Student: One residue on this target catches my eye: an arginine, long and charged, with greasy binder side chains lying against it. The target is the YARHG domain-containing protein from Methylobacterium, perhaps only one domain of it, and the binder is a 93-residue minibinder.
Target sequence: MAAAASIVLAGTLPALAQSCDELWYQRNLIYKEAGYCFKTANAIRSFGNAGCRFDNQADVPLSARDRAEVDSIRSMERSMRCAP
Starting binder sequence: DEEIFDQISVEEITLEDGSTFEFEVFKSKNGNLIVVFIDRPPNFAAMFELIDKIMERYGEGEVVSVEETPFGITFVEVKTDDGRTILMAFRLQ

Predicted starting complex, target first:
């Protein structure tokens, strides 16, 4: 089998890397683009608050697609035992 | 559990070549800063010039880490001489 099989199995899987950090980033990017004003240092440093419109996460207008994607990411975070 | 930061200003720095970089400033009760650049420096030389200008404005110190994330953000942490942290976030062009 070619070196391609190694890529799938050997630590060249950056996608093993659907890591807790990557999932957290993807979920919060959805909120950033929807206009959420972040409160925590981790989110602020990653996204800033330029142009944000909603101080409360519950008020952020997520489309049905975005809501489903957030829910899917949260489920993956739980299955990986990421920090809450 | 995490330290809370409040946005205190949106400011600009102008570099020697006349280019202007807007950034957000966040500050905690302990005096620590997070500085998030809205405008993207074109290269590391510009980024380091911005780091120097930030230290001139908010506190001289030492760069204690430079971390490039897989998300296209470069974090630069400065420990000021008076014991504060300034964390800067850049996205390069």
């Amino acid at each position: 089998m070619a070196a391609a099989a190694s890529i799938v199995l050997a630590g060249t899987l950056p996608a093993l890397a659907q890591s807790c950090d990557e999932l957290w980033y993807q979920r919060n990017l959805i909120y950033k683009e929807a206009g959420y004003c972040f409160k925590t240092a981790n989110a602020i440093r990653s996204f800033g608050n330029a142009g944000c419109r909603f101080d409360n996460q519950a008020d952020v207008p997520l489309s049905a697609r975005d809501r489903a994607e957030v829910d899917s990411i949260r489920s993956m975070e739980r299955s990986m035992r990421c920090a809450p | 559990d995490e330290e809370i930061f409040d946005q205190i200003s949106v400011e600009e720095i102008t570099l020697e070549d006349g280019s202007t970089f807007e950034f957000e400033v966040f500050k905690s009760k302990n005096g620590n800063l997070i500085v998030v650049f809205i405008d993207r420096p074109p290269n590391f030389a510009a980024m380091f010039e911005l780091i120097d200008k930030i230290m001139e404005r908010y506190g001289e110190g030492e760069v204690v880490s430079v971390e490039e994330t897989p998300f296209g953000i470069t974090f630069v942490e400065v420990k000021t001489d008076d014991g504060r942290t300034i964390l800067m976030a850049f996205r390069l062009q």

Tutor: That arginine is the target's R45, on a helix, and the binder's I34, F75 and L87 rest against it. Next to it, the binder's F26, I34 and V36 cover the target's I44. The binder's E24 reaches the target loop at G48, N49 and A50, while its F71 and R91 meet the target's Y25. Structures and outcomes alike are computed, so read every statement about binding as a forecast from models, not a measurement. The starting design is our first working design.

Student: Let me begin with P70->Q. P70 sits in a binder loop and has no lasting contact with the target. Does a polar side chain change anything?

Tutor: Hardly. The mutant comes out level with the working design in the prediction, so the working design stays. Q70 only grazes the target's S19, D21 and E22, and contacts that light probably add little.

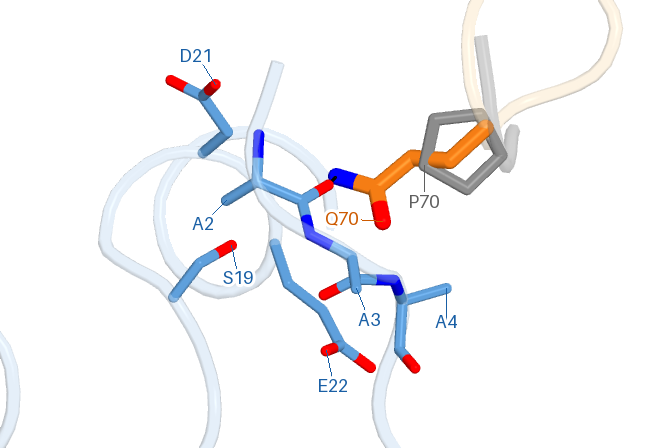
P70->Q close-up, with the old side chain in gray, the new one in orange and target residues including S19, D21 and E22 in blue. Dashes in these pictures mark polar contacts in a single prediction; the description keeps to bonds found in a majority of the models.

Student: Next is F71->Y, in the same loop. F71 lies against the target's E22 and Y25, so what would a hydroxyl on the ring do?

Tutor: It is computed to be neutral, and the working design is unchanged. Y71 keeps Y25 and trades E22 for D21. Elsewhere, the binder's V36 shifts from I44 to R45, F26 gains G48 and P70 gains E22. The likely reason for the tie is that tyrosine keeps the aromatic ring.

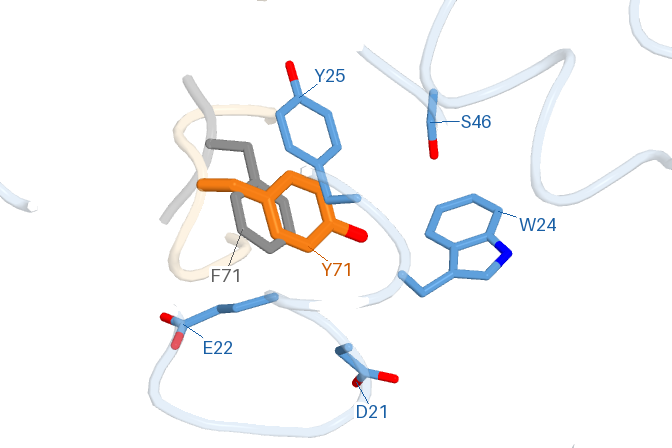
F71->Y close-up, with target residues including D21, E22 and Y25.

Student: What about V36->I/F71->I? V36, on a strand, touches the target's I44 and G48, and F71 touches E22 and Y25.

Tutor: This mutant underperforms in silico by a wide margin and is set aside. The model finds no reliable placement for it, so no new contacts can be read. Losing the aromatic ring at 71 may matter, but the two replacements came together and this result can't divide the blame.

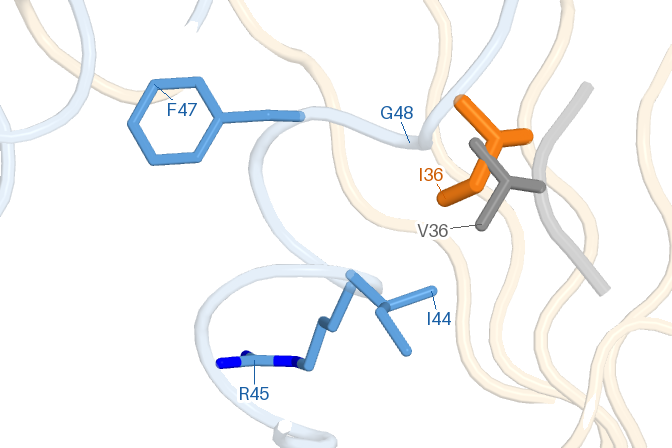
V36->I close-up, with the target's I44, R45, F47 and G48.

Student: Now D6->Y/P70->Q. D6 is on the binder's first strand, and neither D6 nor P70 has a lasting target contact.

Tutor: The pair is predicted to strengthen binding, and plainly so. It becomes the working design, carrying Y6 and Q70 forward. The contacts don't explain the gain: Y6 still has no lasting contact, and Q70 only brushes S19 and D21. P70->Q alone was neutral, so D6->Y or the combination may be responsible, but D6->Y is never seen by itself here.

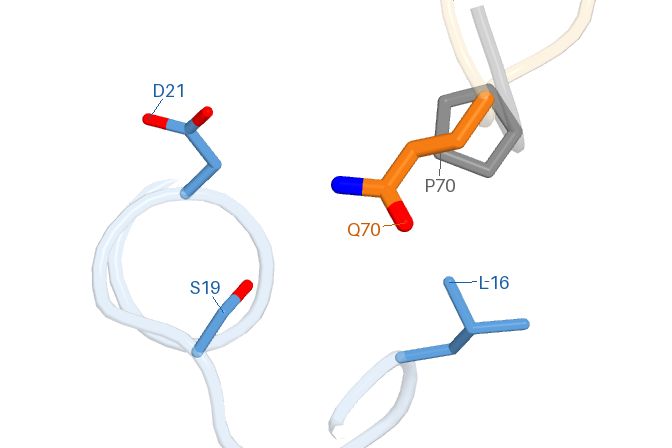
P70->Q close-up from the double mutant, with the target's L16, S19 and D21.

Student: On that design, consider I73->V. I73 is on a strand and rests against the target's S46. Is one carbon less a real change?

Tutor: Yes, in this setting. The mutant comes out behind in the prediction, by a clear but not drastic step, and I73 stays. V73 has only faint contact with R45 and S46. The smaller side chain probably fills less of the space beside S46.

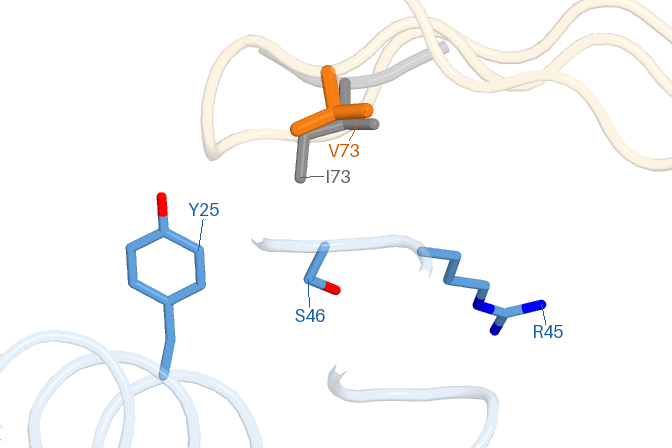
I73->V close-up, with the target's Y25, R45 and S46.

Student: Then E24->R/F26->M, both on the second strand. E24 lies along G48, N49 and A50, and its side chain hydrogen-bonds to the backbone of N49 and A50. F26 covers I44.

Tutor: The mutant is expected to hurt badly, and the working design holds. No trustworthy pose emerges, so the new contacts are unknown. Arginine reverses the charge at 24, which probably costs the glutamate's hydrogen bonds, though F26->M could share the damage.

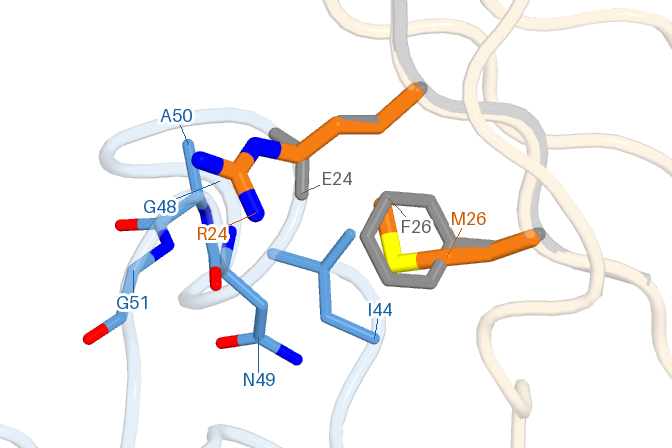
E24->R and F26->M laid onto the earlier design's pose, with target residues including I44, G48, N49 and A50.

Student: How about E2->D/R91->H? E2, in a loop near the start of the binder, touches the target's T40. R91's side chain hydrogen-bonds to Y25 and to the backbone of S46.

Tutor: Heavily unfavorable, by the computation, so neither replacement is kept. The model can't place this mutant with confidence. Histidine is shorter than arginine and may not reach both partners, but E2->D changes too, and the result belongs to the pair.

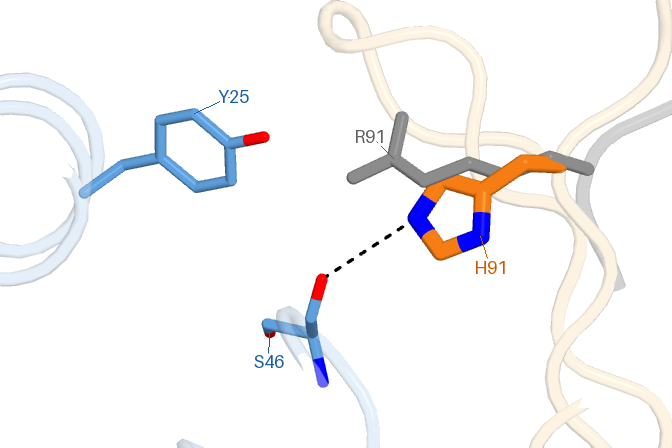
R91->H close-up, with the target's Y25 and S46.

Student: Here is E24->R again, now as E24->R/I34->Y. E24 holds the G48 to A50 loop, and I34, on the third strand, touches A41, I44 and R45.

Tutor: It is predicted to weaken binding severely, and the working design remains. Again there is no dependable pose to read. Charge reversal at 24 is common to both failed pairs, which makes it a suspect. Still, I34->Y also puts a larger, more polar side chain in a greasy spot, and neither has been tested alone.

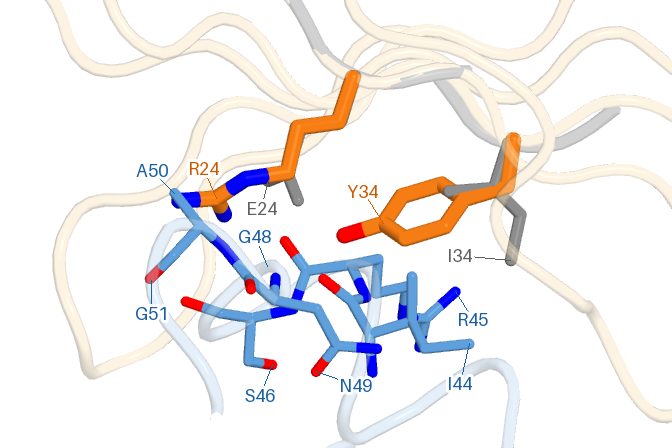
I34->Y and E24->R laid onto the earlier design's pose, with target residues including I44, R45, N49 and A50.

Student: Next, E3->L/F71->L. E3 has no lasting target contact, while F71 now lies against D21, E22 and Y25.

Tutor: This one trails far behind the working design in silico and is dropped. The modelled placement is too uncertain to give new contacts. Leucine is greasy but not aromatic, so the missing ring at 71 is a reasonable guess, with E3->L as a possible accomplice.

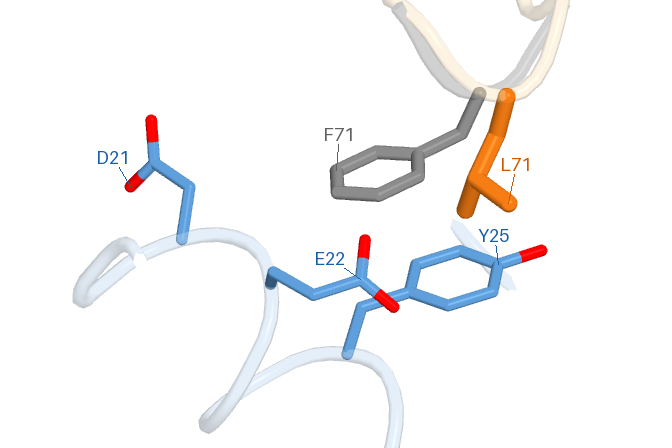
F71->L laid onto the earlier design's pose, with the target's D21, E22 and Y25.

Student: E2->F stands alone, so it should be easier to read. E2 touches T40.

Tutor: It is, and the replacement is computed to be strongly unfavorable. E2 stays. The predicted complex loses its definition, so what F2 would touch is unknown. A bulky, uncharged ring in place of an acid probably suits the spot beside polar T40 poorly.

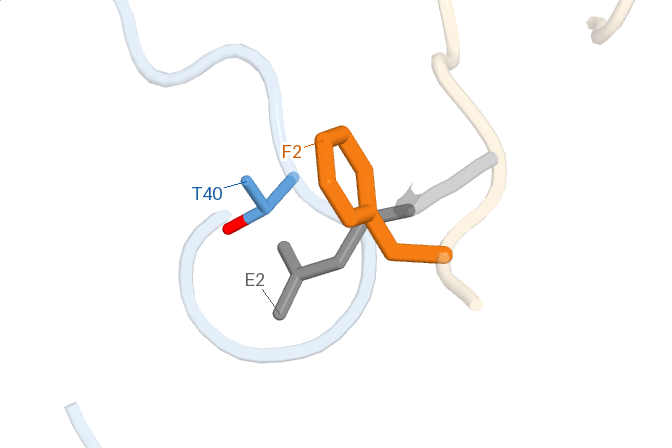
E2->F laid onto the earlier design's pose, with the target's T40.

Student: And E2->A/Q70->E? E2 touches T40, and Q70 brushes S19 and D21.

Tutor: The mutant is expected to hurt a great deal, so both old residues stay. Once more, no firm pose supports a list of contacts. Q70->E would bring a negative charge near the target's acidic D21, which may repel it. E2->A also removes a charged side chain, and the two effects can't be separated.

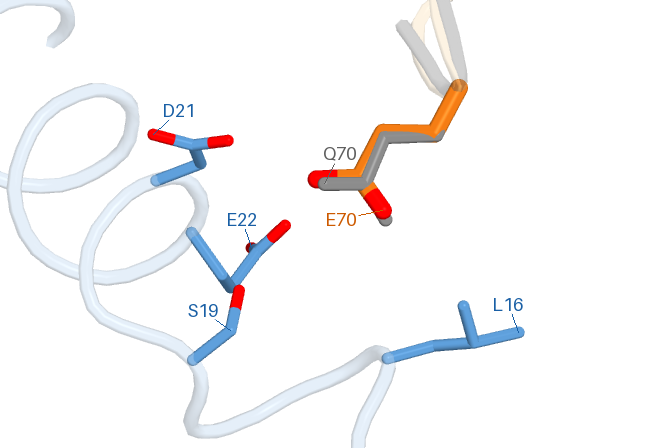
Q70->E laid onto the earlier design's pose, with the target's L16, S19, D21 and E22.

Student: Now F71->I by itself. F71 rests against D21, E22 and Y25.

Tutor: Far behind in the prediction, and F71 is retained. The binder's position becomes too uncertain to name new contacts. This time nothing else changed, so the loss belongs to this replacement. Isoleucine is greasy but lacks a ring, whereas tyrosine, which has one, came out level on the starting design. An aromatic preference fits both.

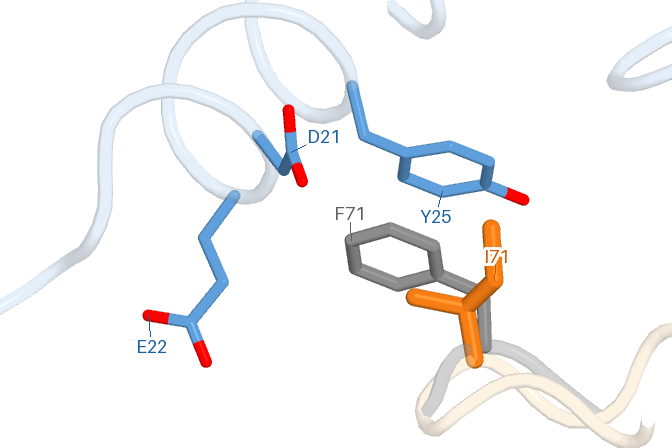
F71->I close-up, with the target's D21, E22 and Y25.

Student: E24->G is also a single replacement. E24 touches G48, N49 and A50 and hydrogen-bonds to the backbone of N49 and A50.

Tutor: It underperforms in silico, and by a lot, so E24 stays. The model no longer settles on one clear arrangement. Glycine has no side chain to make those hydrogen bonds, which is the probable reason. Here the penalty can be assigned to position 24 alone.

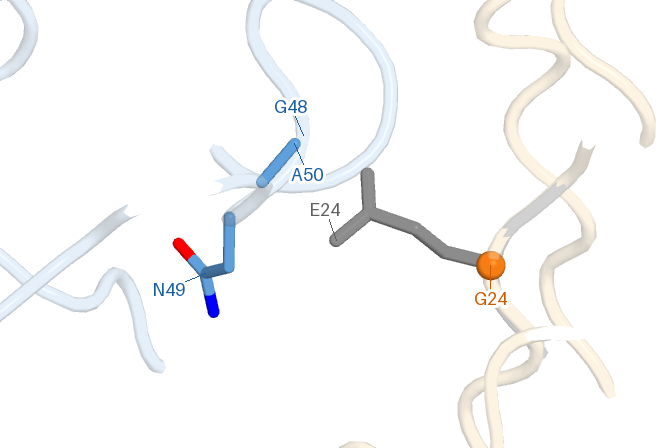
E24->G laid onto the earlier design's pose, with the target's G48, N49 and A50.

Student: Back to the arginine, with A89->S. A89 is on the last strand and has only slight contact with R45.

Tutor: This mutant comes out far ahead in the prediction and becomes the working design, with S89 joining Y6 and Q70. The S89 side chain hydrogen-bonds to the backbone of R45 and also lies against that residue. The binder's I38 loses A50 and its L87 loses R45, yet the forecast still rises. The new hydrogen bond, from a small hydroxyl, is the likely reason.

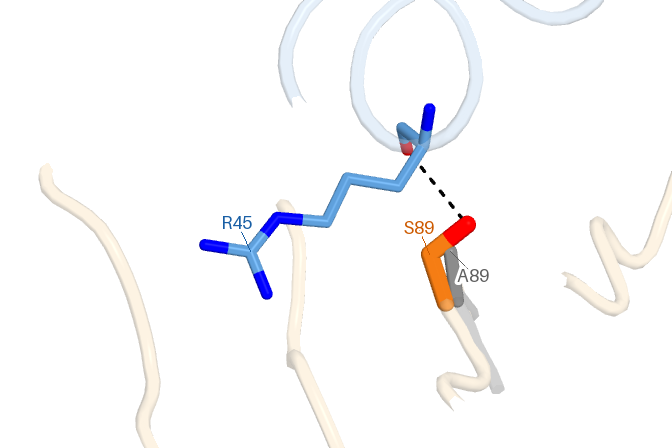
A89->S close-up, with the target's R45.

Student: With S89 in place, take F26->D/F71->P. F26 covers I44 and N49, and F71 covers D21, E22 and Y25.

Tutor: The pair is predicted to weaken binding by a plain margin, so it isn't kept. D26 still touches I44 and hydrogen-bonds to N49, but P71 has no lasting contact. The binder's Q7 gains a hydrogen bond to the backbone of A50, while E24 loses its packing there. Losing both aromatic rings probably outweighs the new polar contacts, though the share of each is unknown.

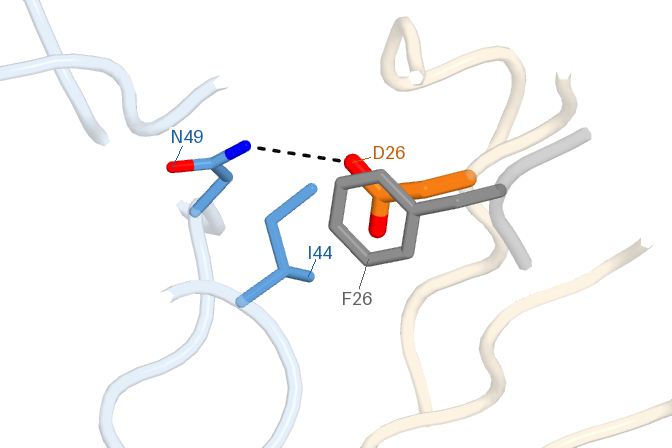
F26->D close-up, with the target's I44 and N49.

Student: I73->V returns, paired this time: K29->E/I73->V. K29 is in a loop away from the target, and I73 rests against S46.

Tutor: The mutant outperforms the working design in silico by a clear step and replaces it, so E29 and V73 are carried forward. E29 still has no lasting contact, and V73 just skims R45. The contacts don't explain the gain. I73->V alone was unfavorable before S89 was present, so K29->E may help, or the new background may change what valine does. Nothing here separates those readings.

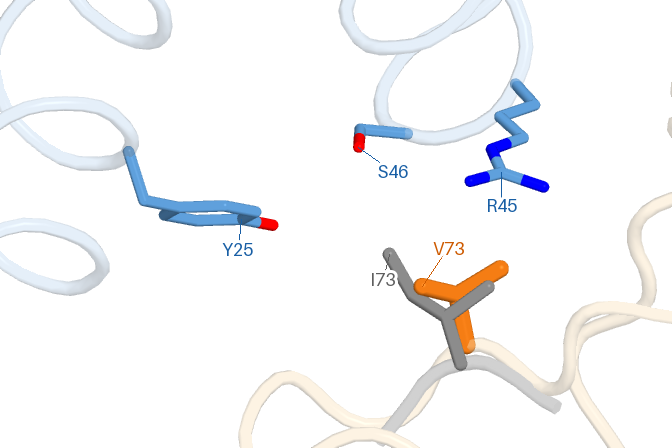
I73->V close-up from the double mutant, with the target's Y25, R45 and S46.

Student: What does E3->Q/Q70->M do? E3 lightly meets K39 and T40, and Q70 brushes S19, D21 and E22.

Tutor: It is computed to be unfavorable, to a moderate degree, and the working design stands. Q3 keeps its light touch on K39 and T40 and adds A41, but M70 loses its lasting contacts. A greasy methionine probably suits the polar, acidic surroundings of 70 less well. E3->Q also removes a negative charge near K39, so the cause is shared.

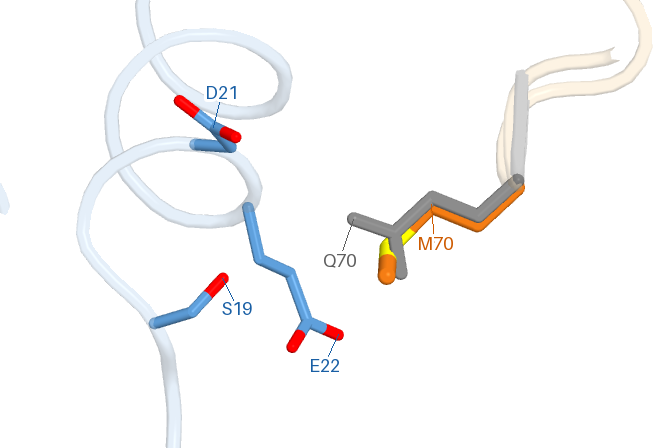
Q70->M close-up, with the target's S19, D21 and E22.

Student: And F75->Y? F75, on a strand, lies against R45 and S46.

Tutor: The replacement is expected to hurt, clearly though not drastically, and F75 stays. Y75 keeps R45 and gains a hydrogen bond to S46, so the contacts alone don't explain the drop. Perhaps the added polar group is a poor fit in a spot that favors a purely greasy ring.

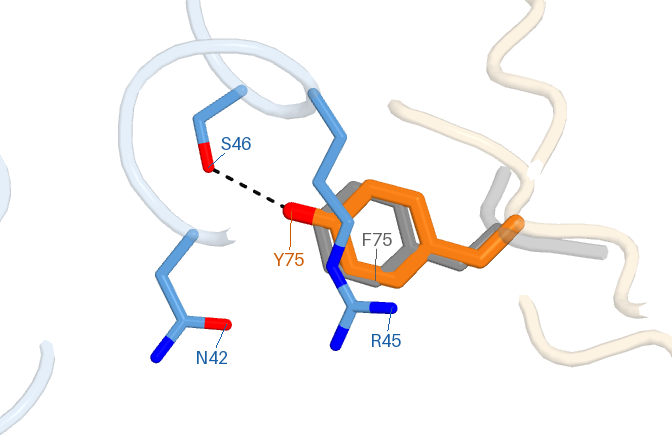
F75->Y close-up, with the target's N42, R45 and S46.

Student: So where does the working design end up?

Tutor: The overall best is the K29->E/I73->V mutant, which carries D6->Y, K29->E, P70->Q, I73->V and A89->S. Its computed binding is far better than the starting design's, and its modelled interface is confident.
Final binder sequence: DEEIFYQISVEEITLEDGSTFEFEVFKSENGNLIVVFIDRPPNFAAMFELIDKIMERYGEGEVVSVEETQFGVTFVEVKTDDGRTILMSFRLQ

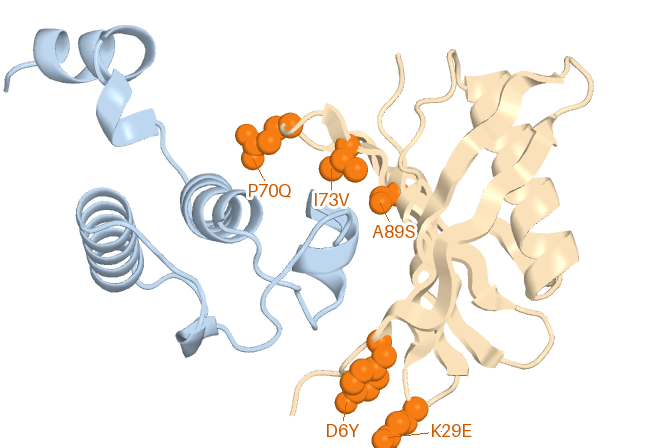
The whole final complex, with the target in pale blue, the binder in pale orange and the side chains that differ from the start as orange spheres.

Student: What does this target want from a binder?

Tutor: The predictions favor an aromatic side chain at 71, against D21, E22 and Y25: tyrosine ties with phenylalanine, isoleucine alone fails badly, and leucine and proline lose in pairs. At 24 they favor glutamate, whose side chain holds the backbone of N49 and A50. Glycine alone is very costly there, and arginine fails in both its pairs. At 2, glutamate beside T40 is the safe choice: phenylalanine alone does badly, while alanine and aspartate fail only in company.

Around R45, they favor a small hydroxyl at 89 and a plain phenylalanine at 75. Greasy F26, I34 and V36 cover I44, and R91 hydrogen-bonds to Y25 and the backbone of S46. Keeping all of these is sensible, but they were changed only in pairs, so the evidence is weaker. At 70, glutamine is acceptable, and glutamate and methionine are doubtful.

Avoid removing the ring at 71 or the acid at 24. Keep an open mind about 6, 29 and 73, where the gains came in pairs and the contacts don't account for them.